Designing a minibinder for a ribosomal-protein-alanine N-acetyltransferase

The target is ribosomal-protein-alanine N-acetyltransferase from Rhodoblastus.

Target sequence: MKIPELLRRKPDFALPRILKVSDAPDCASLHATGFAHPWSASEFEALLADSACLSVGVDTKSGFAGYLMSRIAADEAEVLTIVVAPAFRMFGCAQRLLLDHLSRLAARRVQVVFLEVDAQNEAALALYRRNGFLEVGRRKAYYATAEGGRGDALVMRRNLT

Starting binder sequence: MTVEEIVAEQLSAKSLIPAELLLDEYPDPDDGGKMVKAYAWAVPADDPDAPPVARYTFVARKDGDGFRLVKESAIKGLRRAG

Folding the sequences together gives this model.
């Protein structure tokens, strides 16, 4: 039985931190809460070990709340994934992660950030738009996949300079 | 060559085509020459409906009546972030 939402207390989110390879199991577990065919712990190990990837996460007293990962090349970055645990959604965790991440990218001389987002994912679109991302293209639907079936992706861009 | 022709030629050499292309024009900060940064989402030439395999970035500079490629980079392993 869940406590009604108006009675829930805001989690005490710690400051975002850079993730290590040892965080891969927690990332994989969290990814599995949102996807039918989640990425493996090995895939997260590879991303966390890759010097071209920047990965940040947020803890609470009760556990690992969420993470955001991007890949950097030259003065560009691509957001690869952002996930927040169900228990910590709707408390601004994704906003906290994204704001911290964009600041870290700017400090690394990244000038432009791209991402692809499901055109039907209204919550993600609202998050990205609030954070200065603008639609710059639309990708046709891929083959239906176990991760989300069908749907176009929007390509979004944020200039950091 | 136009910037679009440079992009197509560079990707064709890799057996790729641009499924989406975004161009930004800007002046070279050192001398004011015309620059174009081209972002190209590349798919296999023999499977144009496939997901992009990479986003290539080509930087070109105006040179006479056309453009000359200055540099190229890529981000591979693109995913949906939501």
């Amino acid at each position: 039985m869940k406590i009604p939402e108006l009675l829930r207390r805001k989690p005490d989110f710690a400051l975002p931190r850079i993730l290590k390879v040892s965080d891969a199991p927690d990332c994989a577990s969290l990814h599995a809460t949102g996807f039918a065919h989640p990425w493996s712990a090995s895939e997260f190990e590879a991303l966390l070990a890759d010097s071209a990837c920047l990965s940040v996460g947020v803890d609470t007293k009760s556990g690992f709340a969420g993470y955001l990962m991007s890949r950097i090349a030259a003065d560009e970055a691509e957001v690869l994934t952002i996930v927040v645990a169900p228990a910590f959604r709707m408390f601004g965790c994704a906003q906290r992660l994204l704001l911290d991440h964009l600041s870290r990218l700017a400090a690394r001389r990244v000038q432009v950030v791209f991402l692809e987002v499901d055109a039907q994912n209204e919550a993600a679109l609202a998050l990205y738009r609030r954070n200065g991302f603008l639609e710059v293209g639309r990708r046709k639907a891929y083959y239906a996949t176990a991760e989300g079936g069908r749907g176009d992706a929007l390509v979004m861009r944020r200039n950091l300079t | 060559m136009t910037v679009e022709e440079i992009v197509a030629e560079q990707l064709s050499a890799k057996s790729l085509i641009p499924a989406e292309l975004l161009l930004d024009e800007y002046p070279d900060p050192d001398d004011g020459g015309k620059m174009v940064k081209a972002y190209a989402w590349a798919v296999p030439a023999d499977d144009p409906d496939a997901p992009p395999v990479a986003r290539y970035t080509f930087v070109a500079r105006k040179d006479g009546d056309g453009f000359r490629l200055v540099k190229e980079s890529a981000i591979k392993g693109l995913r949906r972030a939501g």

All structures and binding effects described here are computed predictions, not measurements.

Round 1. Problem: What does E20F/G82Y do to the starting design? Solution: It is expected to help, and becomes the current lead. On the binder's first strand, Glu20 only skims the target, whereas Phe20 rests against its Gly137, Arg139 and Val155, a patch that plausibly suits a nonpolar ring. At the binder's tail, Tyr82 gives up glycine's backbone hydrogen bond with target Asp118 and grazes target Phe35 and Ala36. Phe20 looks the likelier contributor, but neither mutation is tested alone.

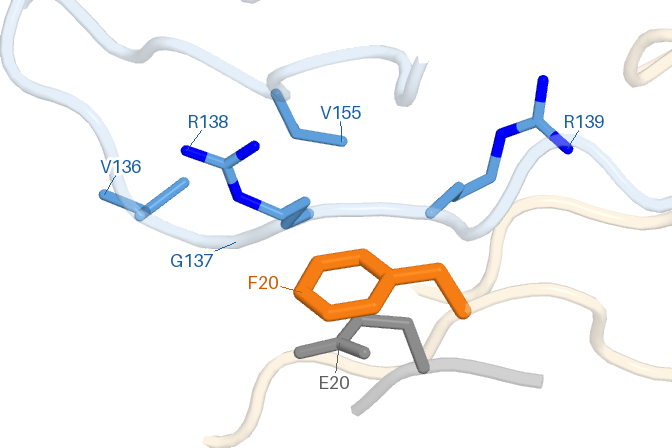
E20F beside target Val136 to Arg139 and Val155, with the old side chain gray, the new one orange and target residues blue. The close-ups each come from a single predicted structure, whose polar contacts are dashed; the text follows the consensus of the predictions, so the two can differ.

Round 2. Problem: How does A19L/A81K fare? Solution: The pair brings a predicted loss and is dropped. Binder Leu19 makes fuller contact with target Arg139 than alanine does. However, binder Ala81 nestles against target Phe35 and Trp39, while Lys81 only brushes target Tyr143. A long, positive side chain may fit that aromatic spot poorly.

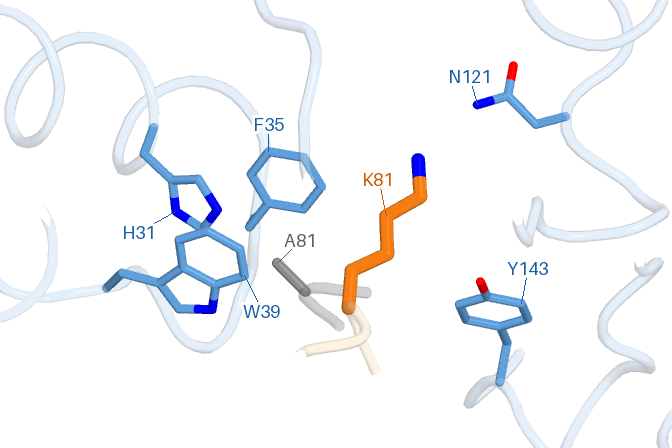
A81K with target His31, Phe35, Trp39, Asn121 and Tyr143.

Round 3. Problem: What follows from L22H/S73F/R79K? Solution: A predicted gain, so all three mutations join the current lead. Binder His22 keeps leucine's contacts with target Phe114 and Val136, and its polar ring adds a hydrogen bond to target Arg157. On the fourth strand, Phe73 replaces a serine with no steady partner and covers target Ala73, Ala74 and Glu76. Binder Lys79, like arginine, lies against target Trp39 and forms a salt bridge with target Glu43. The added contacts at 22 and 73 could each contribute.

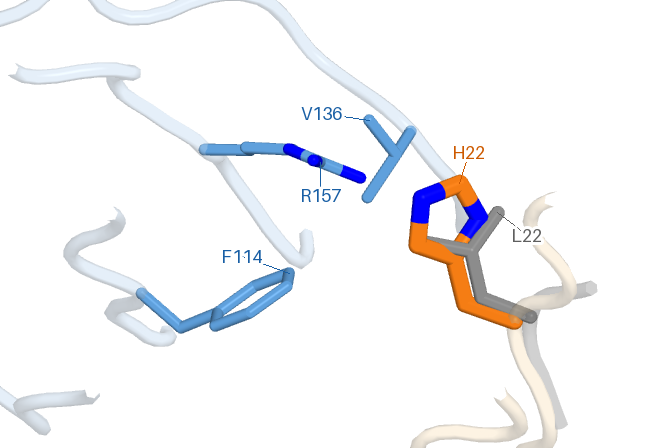
L22H with target Phe114, Val136 and Arg157.

Round 4. Problem: Where does A50H/P52K/I75Y take the design? Solution: Predicted binding is about the same, and the current lead stays. Binder Tyr75 retains most of isoleucine's contacts between target Arg71 and Glu78 and hydrogen-bonds to target Glu76. In the binder's loop, Lys52 loses proline's contact with target Arg139, and His50 remains peripheral. The effects may cancel.

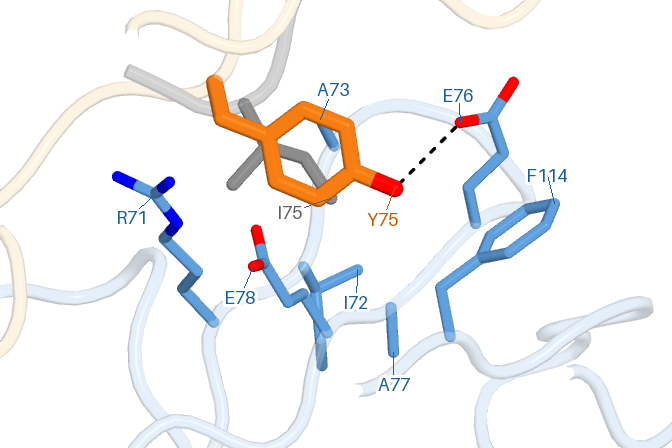
I75Y with target Arg71 to Ala73, Glu76 to Glu78 and Phe114.

Round 5. Problem: What is the effect of W41F/V43L? Solution: These second-strand mutations are expected to hurt and are not kept. Binder Trp41 hydrogen-bonds to target Glu78 and leans on target Phe114 and Val155. Phe41 stays at the interface but lacks the ring NH for that bond and loses Phe114. Binder Leu43 gives up only a faint contact with target Arg139, so the missing tryptophan is the more plausible cause, though unproven.

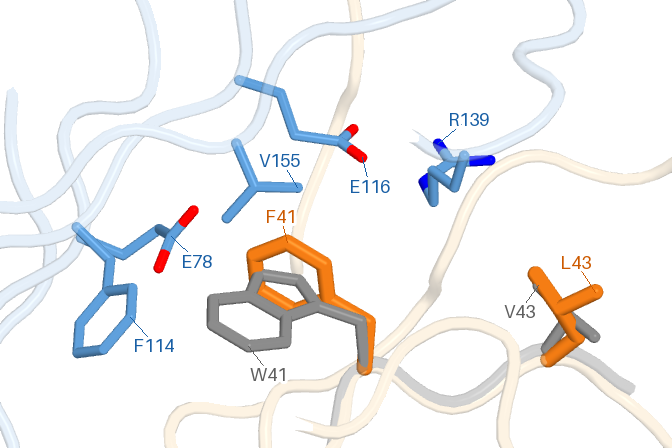
W41F/V43L with target Glu78, Phe114, Glu116, Arg139 and Val155.

Round 6. Problem: How does A19Q/K37H/R80L compare with the current lead? Solution: It shows a large predicted loss and is discarded. Binder Gln19 gains a hydrogen bond to target Arg139, and binder Leu80 meets target Glu116, Tyr142 and Tyr143. But the salt bridges from binder Lys37 to target Glu76 and from binder Arg80 to target Glu78 disappear. Removing positive charge opposite this acidic stretch probably outweighs the new contacts.

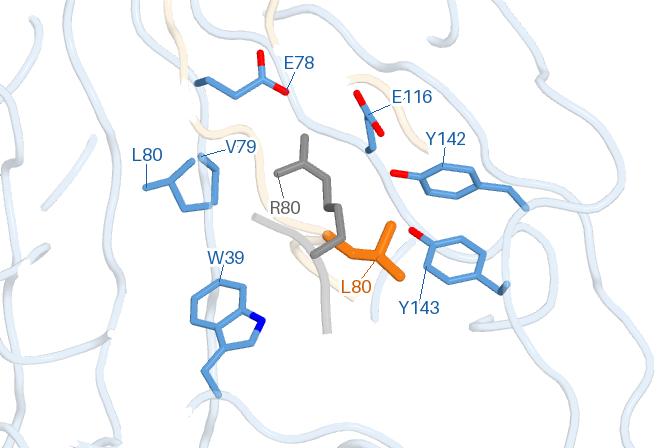
R80L with target Trp39, Glu78, Glu116, Tyr142 and Tyr143.

Round 7. Problem: What happens with F20V/W41K/A81W? Solution: The trio is expected to hurt badly, so the current lead stands. The variant cannot be placed reliably on the target, leaving its contacts unknown. It removes the binder rings that touch target Val155 and puts a bulky one where alanine sits against target Phe35 and Trp39. Any of these could spoil the fit.

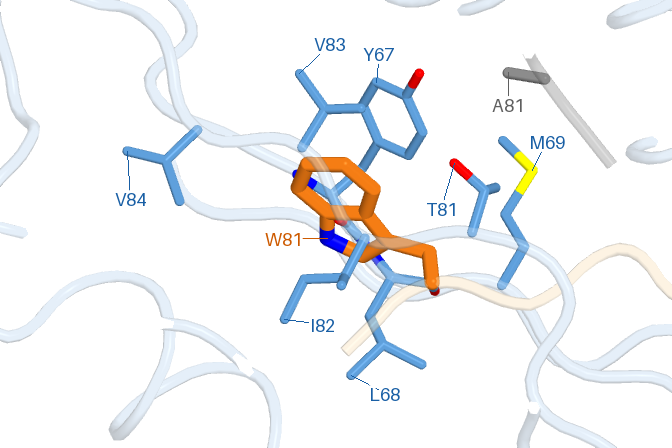
A81W, with the variant overlaid on the earlier design's pose, beside target Tyr67 to Met69 and Thr81 to Val84.

Round 8. Problem: What does D24N/L78F change? Solution: The result is a large predicted loss, and neither mutation is kept. Neutral Asn24 cannot maintain the binder's salt bridge with target Arg157. In the tail, Phe78 keeps leucine's contact with target Glu78 and also reaches target Leu80. The lost charge pair is the visible suspect, although the bigger ring may carry its own cost.

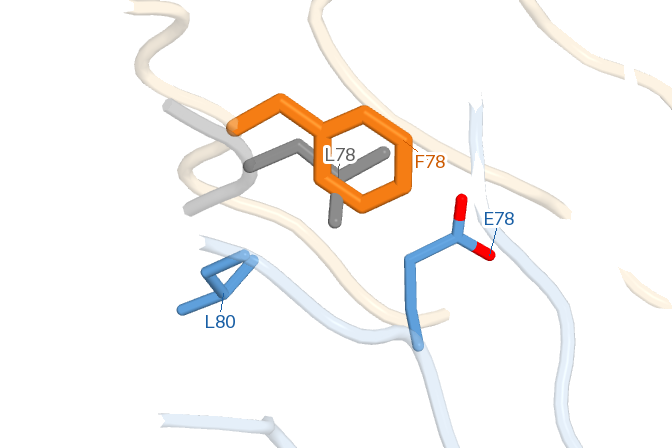
L78F with target Glu78 and Leu80.

Round 9. Problem: How does the design respond to A19G/F73L/L78A? Solution: It suffers a large predicted loss, and the set is dropped. Binder Gly19 has no steady target contact, Leu73 no longer reaches target Glu76, and Ala78 lets go of target Glu78. Elsewhere, binder Lys37 loses its salt bridge, and binder Arg55 loses target Ala77 and Phe114. Trimming these side chains together may loosen the wider interface.

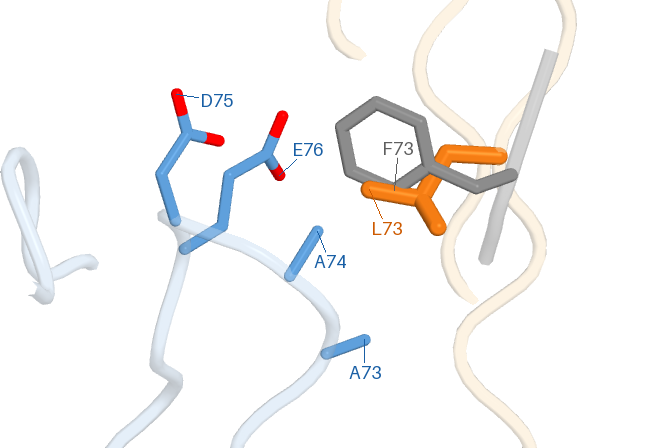
F73L with target Ala73, Ala74, Asp75 and Glu76.

Round 10. Problem: What comes of F73N/A81E? Solution: It is predicted to be roughly neutral, leaving the current lead in place. Binder Asn73 covers less surface than phenylalanine but hydrogen-bonds to the backbone of target Ala73. Binder Glu81 preserves the contacts with target Phe35 and Trp39 and adds hydrogen bonds to target His31 and Thr81. Both may be tolerated, or one may offset the other.

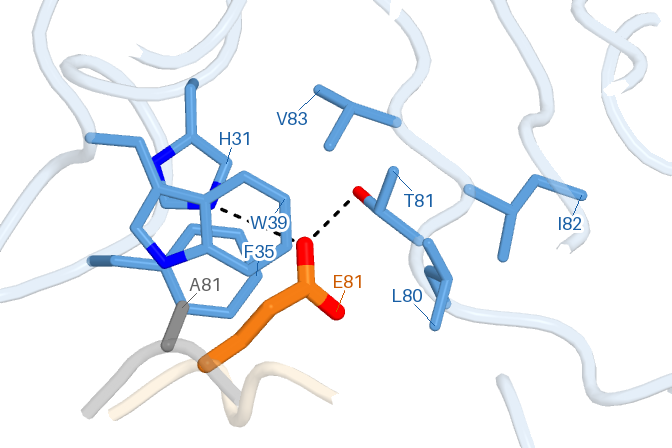
A81E with target His31, Phe35, Trp39 and Thr81.

Round 11. Problem: How does K37L/F73I/L78I turn out? Solution: It is expected to hurt greatly and is set aside. No dependable model of the complex emerges, so new contacts cannot explain why. Leucine cannot reproduce binder Lys37's salt bridge with target Glu76, and isoleucine, which branches close to the backbone, may fit poorly at binder positions 73 and 78.

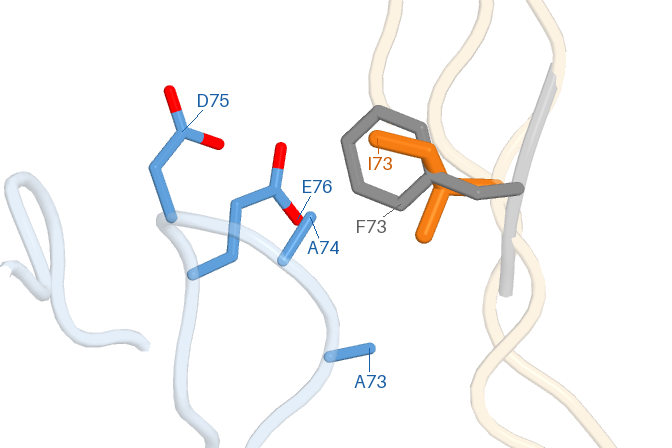
F73I with target Ala73 to Glu76.

Round 12. Problem: What about A50S/K79R? Solution: Little change is predicted, and the current lead is retained. Binder Ser50 loses only glancing contacts with target Arg139 and Tyr142. Binder Arg79 engages target Trp39 and Glu43 just as lysine does, suggesting that either long, positive side chain serves. Binder Tyr82 loses some contact with target Ala36 and His37, without evident net cost.

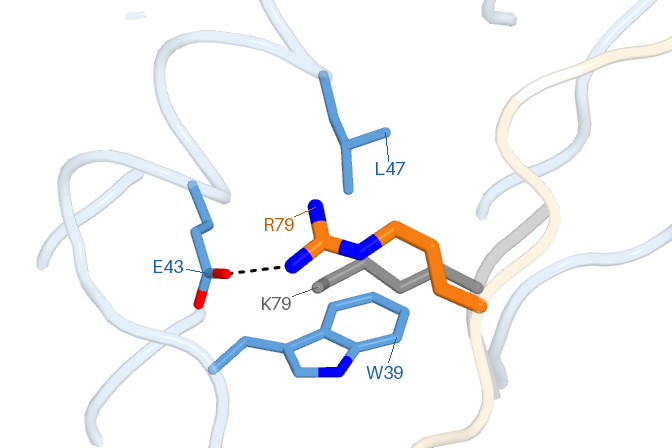
K79R with target Trp39, Glu43 and Leu47.

Round 13. Problem: What does G33E/T57S/G77K bring? Solution: Modelled binding holds about level, and the mutations are not adopted. Binder position 33 has no steady target contact either way. Binder Ser57 keeps the hydrogen bond to target Glu76 but loses threonine's snug contact with it. Binder Lys77 trades glycine's backbone hydrogen bond to target Arg71 for salt bridges with target Glu78 and Glu116. Binder Trp41 and Leu78 meanwhile lose their interactions with Glu78, so the lysine may simply displace existing partners.

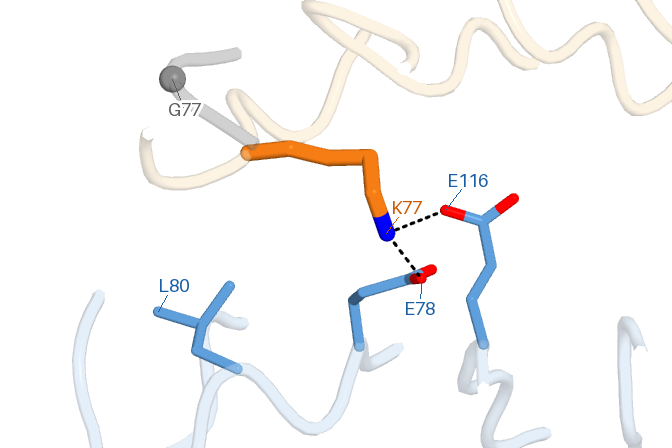
G77K, with the old binder overlaid on the new pose, beside target Glu78, Leu80 and Glu116.

Round 14. Problem: How does A74V/A81M perform? Solution: A predicted loss rules it out. Binder position 74 only grazes target Ala73 before and after. Binder Met81 keeps target Trp39 but exchanges target Phe35 for Leu80, and neighbouring binder Tyr82 loses its backbone hydrogen bonds with target Ala36 and His37. Methionine may be pulling the tail away from that loop.

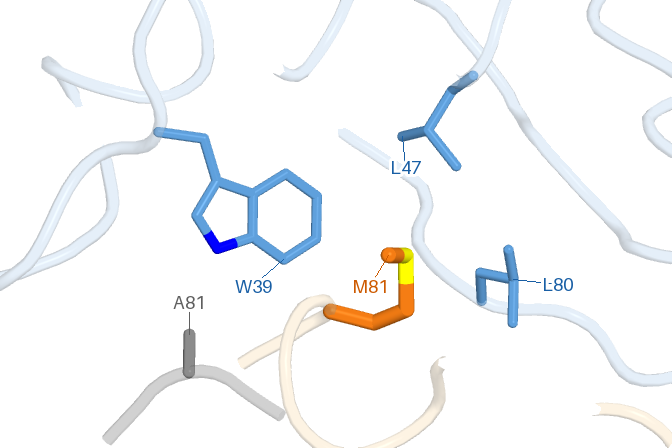
A81M, with the old binder overlaid on the new pose, beside target Trp39, Leu47 and Leu80.

Round 15. Problem: What results from H22W/G77Y? Solution: The pair is expected to hurt substantially and is discarded. Binder Trp22 retains target Val136 but loses histidine's contact with target Phe114 and hydrogen bond to target Arg157. Binder Tyr77 abandons the backbone bond to target Arg71 and hydrogen-bonds to target Glu78, which parts from binder Trp41 and Leu78. Either ring may be too large for its site.

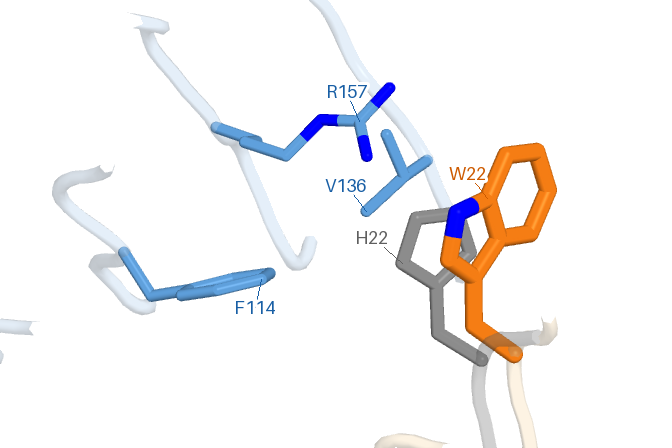
H22W with target Phe114, Val136 and Arg157.

The best design overall comes from round 3 and carries E20F/L22H/S73F/R79K/G82Y. It shows a large predicted gain over the start, with a confidently modelled interface.

Final binder sequence: MTVEEIVAEQLSAKSLIPAFLHLDEYPDPDDGGKMVKAYAWAVPADDPDAPPVARYTFVARKDGDGFRLVKEFAIKGLKRAY

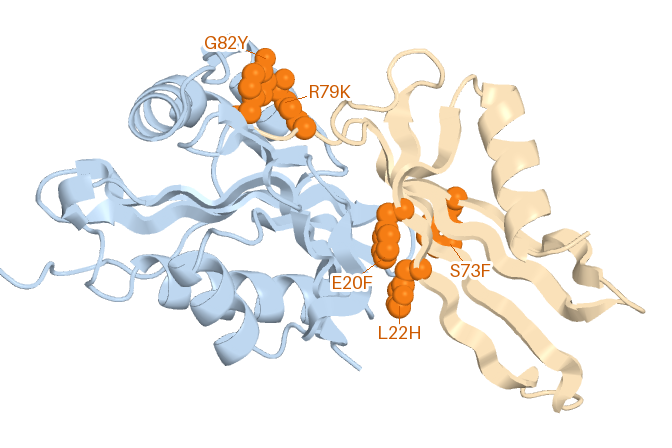
The final complex, with the target pale blue, the binder pale orange and side chains that differ from the start as orange spheres.

What does this target want from a binder? Since the mutations come in groups, preferences at single positions are inferences. The predictions favor positive charge facing target Glu76 and Glu78, supplied by binder Lys37, Arg55 and Arg80, with hydrogen bonds from binder Trp41 and Thr57. They also favor an acidic residue at binder position 24, opposite target Arg157, and accept lysine or arginine at 79, opposite target Glu43.

Around those charges, the predictions favor rings at binder Phe20, His22, Tyr39 and Trp41, covering the target surface around Phe114, Val136 and Val155. Binder Phe73, Ile75 and Leu78 add nonpolar contact along target Arg71 to Glu78, and a small alanine at 81 fits against target Phe35 and Trp39. The hydrogen-bonding binder pair Asn73 and Glu81 does about as well.

The predictions disfavor variants that neutralize binder positions 24, 37 or 80, replace Trp41 or Leu78, put large rings at 22 and 77 together, or place lysine, methionine or tryptophan at 81. They favor new contacts that leave the central network around target Glu76 and Glu78 intact.